# Side-chain swaps in a minibinder against PhnN

A histidine on a β-strand sits at the heart of this site, with arginines and a patch of aromatic and aliphatic side chains nearby. The target is ribose 1,5-bisphosphate phosphokinase PhnN from Gammaproteobacteria, and the binder is a helical miniprotein of 64 residues.

Target sequence: MAKLFYVLGASGAGKDSLIEAARERFCDRLMVAHRYITRPASAGSENHIALTDAEFDLRIRQALFSMHWRANGLRYGVGREVESWLASGMDVMVNGSRAYLPFAQGLFGEQLNVVWISVSPDALRERLEARGRESMDDIAQRLERAIHYDAVRPASAIHFDNSGKLEDTVAQFACQLDQALCKENRDKQR

Starting binder: MFLPREQKLLGYSLVADVVYDYENGSKTLEEIVEMFKEKFEDVFSENPEGEKIFYKVVKEYYGL

Backbone model:
Amino acid sequence: MAKLFYVLGASGAGKDSLIEAARERFCDRLMVAHRYITRPASAGSENHIALTDAEFDLRIRQALFSMHWRANGLRYGVGREVESWLASGMDVMVNGSRAYLPFAQGLFGEQLNVVWISVSPDALRERLEARGRESMDDIAQRLERAIHYDAVRPASAIHFDNSGKLEDTVAQFACQLDQALCKENRDKQR
Amino acid sequence: MFLPREQKLLGYSLVADVVYDYENGSKTLEEIVEMFKEKFEDVFSENPEGEKIFYKVVKEYYGL
Repeated sequence: MAKLFYVLGASGAGKDSLIEAARERFCDRLMVAHRYITRPASAGSENHIALTDAEFDLRIRQALFSMHWRANGLRYGVGREVESWLASGMDVMVNGSRAYLPFAQGLFGEQLNVVWISVSPDALRERLEARGRESMDDIAQRLERAIHYDAVRPASAIHFDNSGKLEDTVAQFACQLDQALCKENRDKQR
Repeated sequence: MFLPREQKLLGYSLVADVVYDYENGSKTLEEIVEMFKEKFEDVFSENPEGEKIFYKVVKEYYGL
């Protein structure tokens, strides 16, 4: 049965980078959805489809989203194309929302597989300090949020620890994800 | 006006928004319910069963 990989991780865990690595490495076997976001295309680090609020509303009225939510004053949508991809036997990856997860589980049932990306507090501190963009108070707040975020990881989640060097973690993530892909889709990679 | 499916998804979006806004706090079930009441007080006051449904949804979907 085709799987929907619903990817979660605290801010700073490297979720976007790992999703983009998966898109590149599994381009023949994995459909990585681009999210629709009410944010300019040039903003943020995510490779997303930028919509105005009016465009977002139109897609809601035309029933074009499988899932949508709000966060940080922005609106996020996952298009109904993911339903067609799953029905065609393709594994799908989605950059998910922790707050939306119970509803996503209700919508997709056993097809939904949580992928949880974590980073240790020490590794996150080092990354934020090396950037030099945040105050010490901002860093402390992000660390506390990441700890609380990771405390609610489901035991059933496919867990990836992104505390080391990104290139090493990307290789480990790709290897472990390859093992989790549907056997039919893995076998097509000959 | 939205189709019944889209009204359900809109409802999910609104609930997830409230949970996301308060997820990082040390929130009890009672605190989350009170935040919902404040945000949707007119809905709850016009629908006495709505509070029961809300408690059920929050408990079932968020493990509270």

Every structure and binding effect described here was computed, and none was measured. Each step compared one swap with the reference, meaning the best design up to that point. The first reference was the starting binder, which could not be placed reliably on the target.

## Positions on the binder's three helices

For the R5L variant, in helix 1, the predicted strength of binding shrank. Neither version had a dependable pose, so contacts could not explain the cost of trading a charged side chain for a hydrophobic one. The binder kept Arg5.

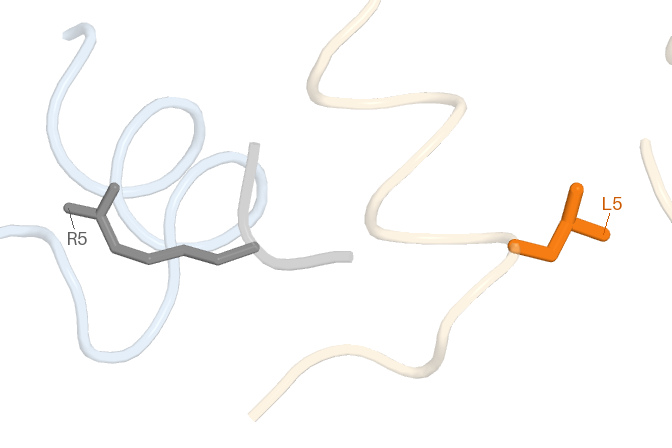
R5L, with the old binder laid onto the new pose, the old side chain gray and the new one orange; target residues, blue in other close-ups, are too distant to be drawn. In every panel, a dashed line is a polar contact in that particular model; the description keeps to bonds found in a majority of the models.

When Y61H was introduced in helix 3, the modelled complex was about as tight as before. The pose remained uncertain with the smaller, more polar ring, and the swap was not kept.

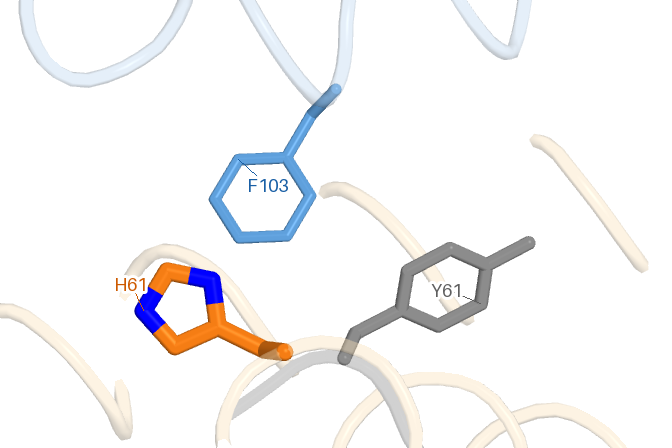
Y61H beside target Phe103, with the old binder laid onto the new pose.

With F40Y introduced into helix 2, binding was predicted to improve greatly. The binder now had a well-defined pose, with its Tyr40 resting against target Ile60 and Arg61. Tyrosine keeps the ring and adds a hydroxyl, which plausibly suited a spot where hydrophobic and charged groups meet. This variant became the reference.

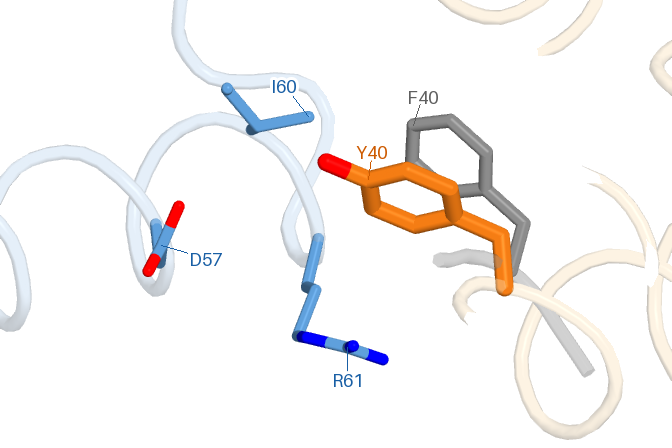
F40Y with target Asp57, Ile60 and Arg61, the old binder laid onto the new pose.

## Along the binder's first helix

E6V was worth a look because it severely impaired predicted binding. Binder Glu6 had formed a salt bridge with target Arg80 and leaned on target Ala63, whereas the valine variant had no reliable pose. Losing the charge pair was a likely cause, and Glu6 stayed.

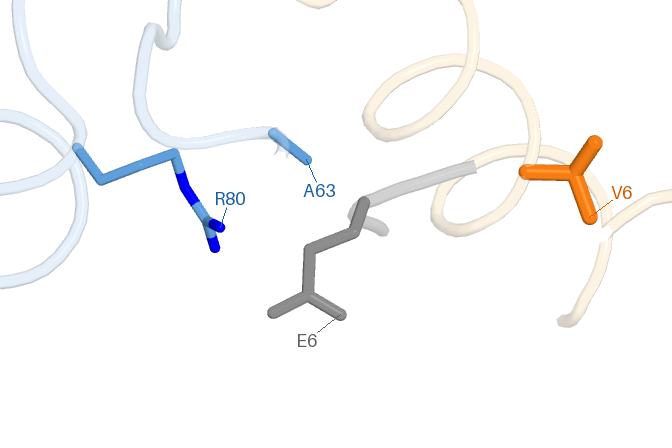
E6V laid onto the earlier design's pose, near target Ala63 and Arg80.

When V19W went ahead, the reference remained by far the better predicted binder. Binder Val19 had only grazed target Phe103, and tryptophan found no lasting contact. Elsewhere, binder Ser13 gained a hydrogen bond to the backbone of target His68 and binder Tyr20 reached target Ala71, but binder Tyr40 left target Ile60. The bulky indole may have shifted how the binder sat.

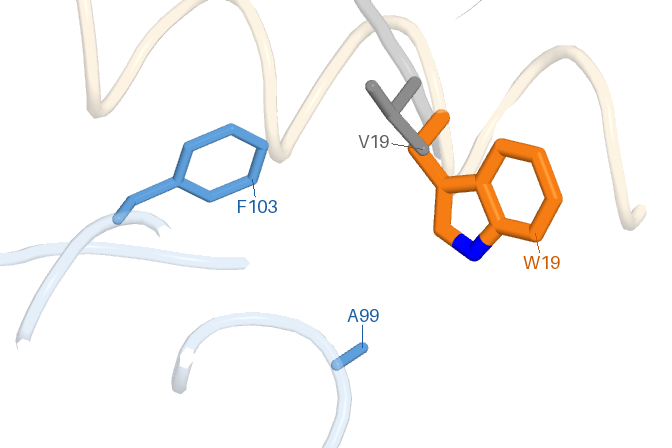
V19W with target Ala99 and Phe103.

Per the model, E6L probably lowered affinity a great deal. As with valine, the pose became uncertain, and the contacts with target Ala63 and Arg80 could no longer be assigned. Leucine suits helices well, so the two results pointed toward the missing carboxylate more than toward poor helix formation. The swap was dropped.

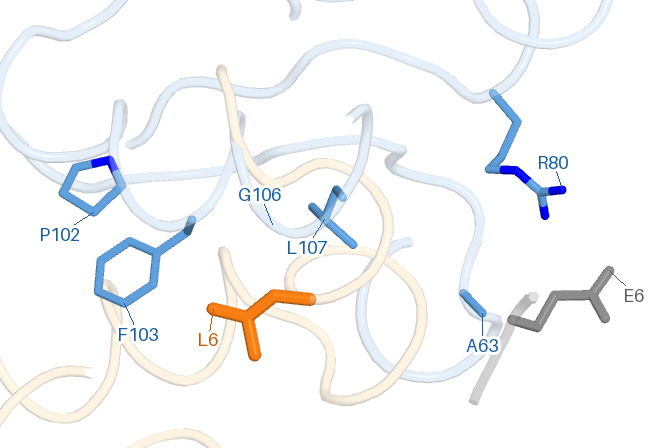
E6L laid onto the earlier design's pose, with target residues including Ala63, Arg80 and Leu107.

For the D17Q variant, computed binding strength fell. Binder Asp17 had lain against target Arg70. Glutamine kept that contact and added packing and a hydrogen bond with target His68, while binder Glu6 settled against target Arg80. These gains did not explain the decline, though a negative charge near the arginine may have been worth more. Asp17 stayed.

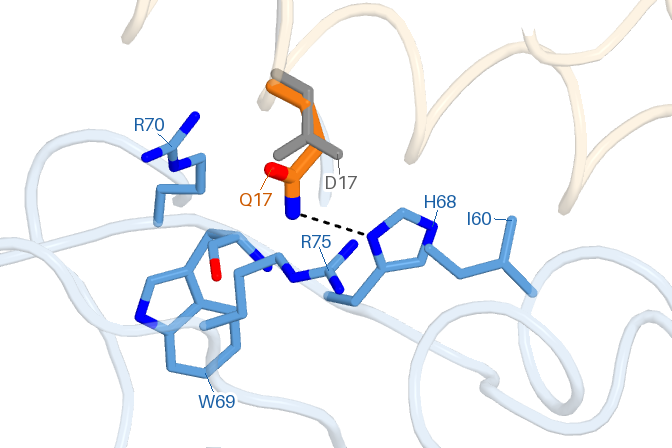
D17Q with target residues including His68, Arg70 and Arg75.

When V15A was introduced, the predicted complex was tighter. Binder Val15 had pressed on target Phe103, which alanine only brushed. New packing appeared between binder Val19 and target Phe103, binder Glu6 and target Arg80, and binder Leu9 and target Glu83. In exchange, binder Glu6 and Asp17 came away from target Ala63 and Arg70 respectively, and binder Lys8 lost its hydrogen bond to the backbone of target Gly106. A smaller, helix-favoring residue may have let the helix seat better. V15A joined F40Y in the reference.

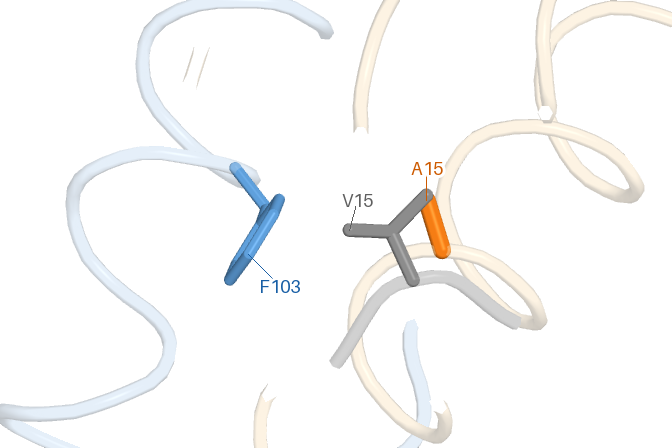
V15A beside target Phe103.

## The target's strand and its flanking helices

With Y20K in the binder, binding was expected to weaken sharply. Binder Tyr20 had lain against target Arg70, which lysine scarcely reached. The contacts lost with V15A returned, and binder Leu9 left target Glu83. An aromatic ring can pack favorably against arginine, whereas lysine brings a like charge, which probably contributed to the loss. The swap was discarded.

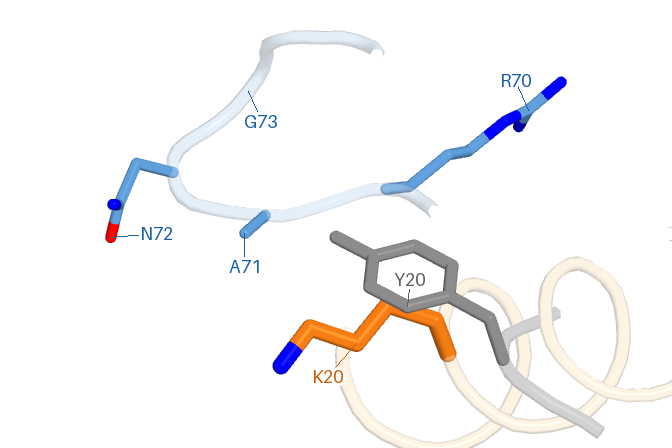
Y20K with target Arg70, Ala71, Asn72 and Gly73.

L14V was notable for hardly moving predicted binding. Binder Leu14 had just skimmed target Ile60 and His68, and valine made no consistent contact. Binder Glu6 and Lys8 regained target Ala63 and Gly106, while binder Ser13 traded packing on target His68 for a hydrogen bond from its own backbone. Direct contact from position 14 seemed to matter little, and the reference stood.

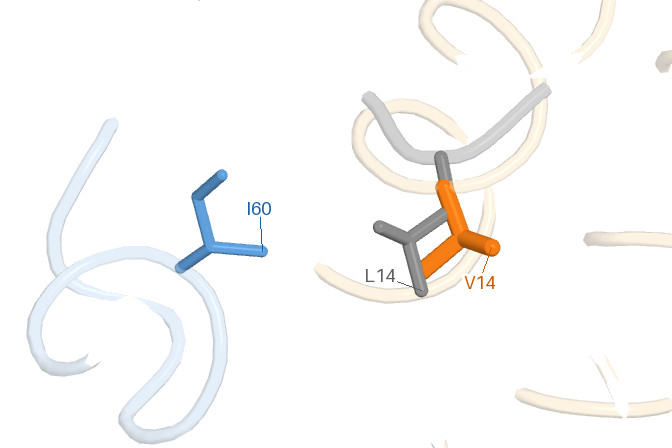
L14V near target Ile60.

When L9Y went ahead, the reference was roughly matched in predicted binding. Like leucine, tyrosine nestled among target Ser66, Arg80, Glu83 and Leu107, and it added a hydrogen bond to Glu83. Binder Lys8 gained a hydrogen bond to target Gly106, as did binder Ser13 and Asp17 to target His68, but binder Arg5 lost its bond to the backbone of target Leu107. The added polar contacts brought no net benefit, so Leu9 stayed.

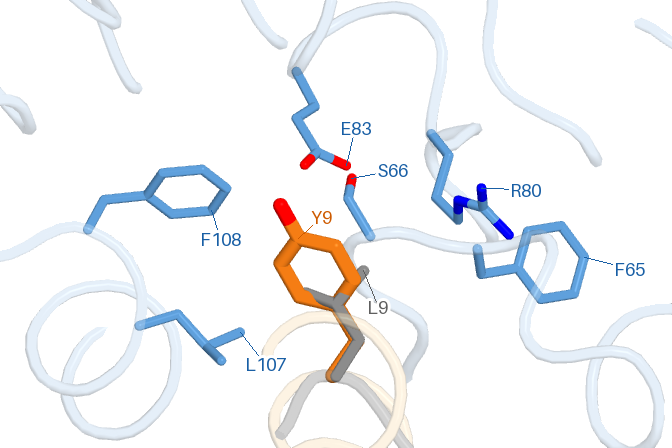
L9Y with target residues including Ser66, Arg80, Glu83 and Leu107.

Per the model, D21P probably cut affinity steeply. Binder Asp21 had made a salt bridge with target Arg70, while proline held no stable contact, and binder Leu9 slipped off target Glu83. Proline both removes the charge and lacks the backbone NH used in helical hydrogen bonding, so either could have been responsible. It was not kept.

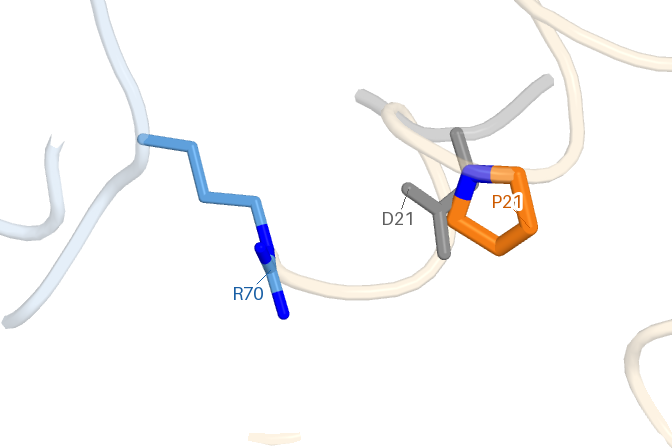
D21P beside target Arg70.

For the S13N variant, the predicted strength of binding grew. Binder Ser13 had simply rested on target His68. Asparagine hydrogen-bonded to the backbone of target Ser66 and His68 and to target Tyr100, and packed against target Met67 and His68. Its amide can both donate and accept hydrogen bonds, which likely suited the strand's exposed backbone.

Elsewhere, binder Glu6 regained target Ala63 and binder Leu9 left target Glu83. Binder Lys39 formed a salt bridge with target Asp57, although it also approached the like charge of target Arg75. S13N was carried into the reference.

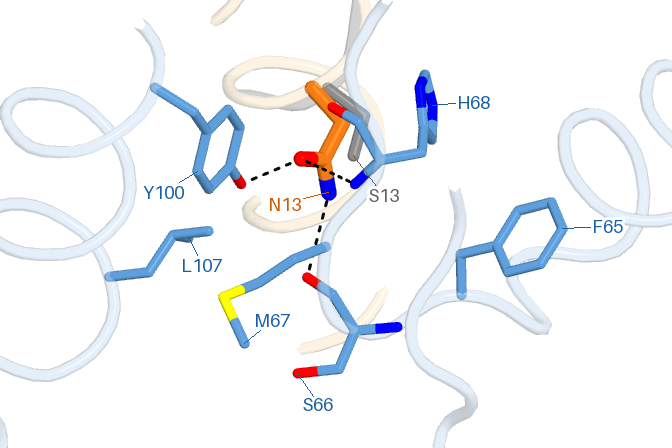
S13N with target residues including Ser66, Met67, His68 and Tyr100.

## Around the rim of the interface

When R5M was introduced, the modelled complex was essentially no different in strength. Binder Arg5 had a salt bridge with target Glu83 and a hydrogen bond to the backbone of target Leu107, whereas methionine made only glancing contact with target Arg80 and Glu83. Those polar bonds therefore looked dispensable here, although leucine had done worse than arginine in the starting binder. Arg5 stayed.

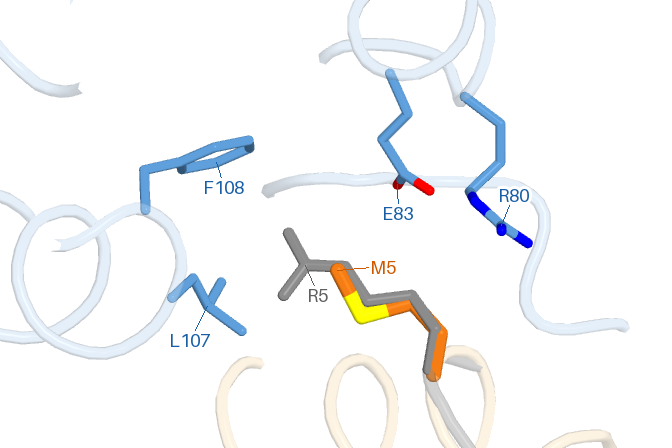
R5M with target Arg80, Glu83, Leu107 and Phe108.

With L14S in the binder, binding was predicted to weaken drastically. Leucine's contact with target Ile60 and His68 had been marginal, yet serine left no trustworthy pose. Since valine had been tolerated, this position probably needed a hydrophobic side chain to support the binder's own fold. The reference was unchanged.

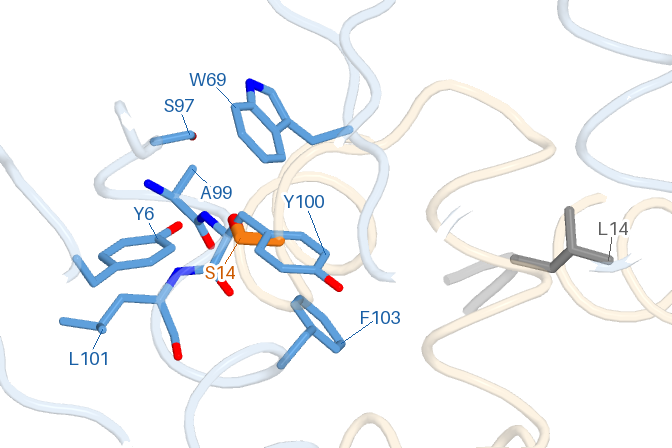
L14S laid onto the earlier design's pose, with target residues including Trp69, Tyr100 and Phe103.

Y61N deserved a look because it left computed binding about where it was. Binder Tyr61 had covered target Pro102 and Phe103, while asparagine kept only a faint touch on Phe103. Together with the earlier histidine result, this suggested that the tyrosine contributed little. The swap was not adopted.

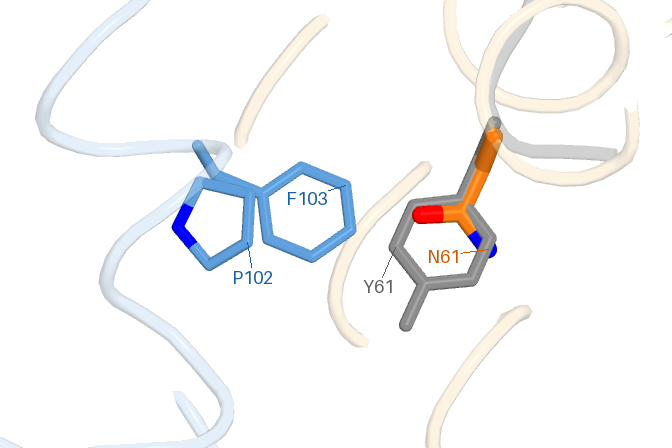
Y61N with target Pro102 and Phe103.

When Y20F went ahead, the reference was about equalled as a predicted binder. Phenylalanine still lay against target Arg70 but no longer against target Ala71, and binder Lys39 moved away from both target Asp57 and Arg75. Set beside the lysine result, this implied that the ring mattered more than its hydroxyl. Tyr20 stayed.

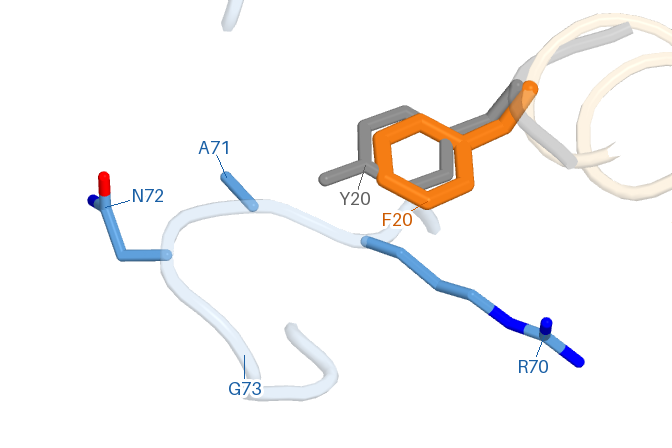
Y20F with target Arg70, Ala71, Asn72 and Gly73.

## The whole interface

The best design carried F40Y, V15A and S13N. It had a confidently modelled interface and ranked far above the start in predicted binding.

Final binder: MFLPREQKLLGYNLAADVVYDYENGSKTLEEIVEMFKEKYEDVFSENPEGEKIFYKVVKEYYGL

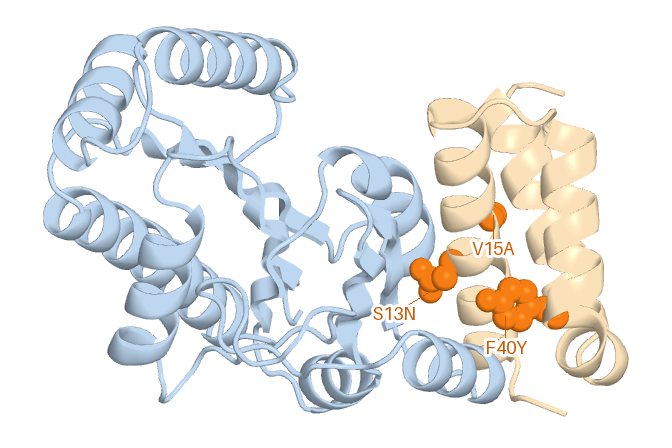
The final complex, with the target pale blue, the binder pale orange and the side chains changed by F40Y, V15A and S13N as orange spheres.

The predictions favored a binder whose first helix carried most of the interface. On that helix, they preferred an asparagine at position 13 to bond with the target strand, an acid at 6 for target Arg80, and acids at 17 and 21 with an aromatic ring at 20 around target Arg70. Near target Phe103, smaller side chains did better, with alanine at binder position 15 and valine at 19. On helix 2 they favored Tyr40, which in the final model packed against target Ile60 and Arg61 and hydrogen-bonded to target Asp57.

Binder position 14 appeared to need a hydrophobic residue, while positions 5, 9 and 61 tolerated some change without gain. The predictions argued against neutralizing the acids that faced the target's arginines, and against giving the binder tryptophan at 19, lysine at 20, proline at 21 or serine at 14.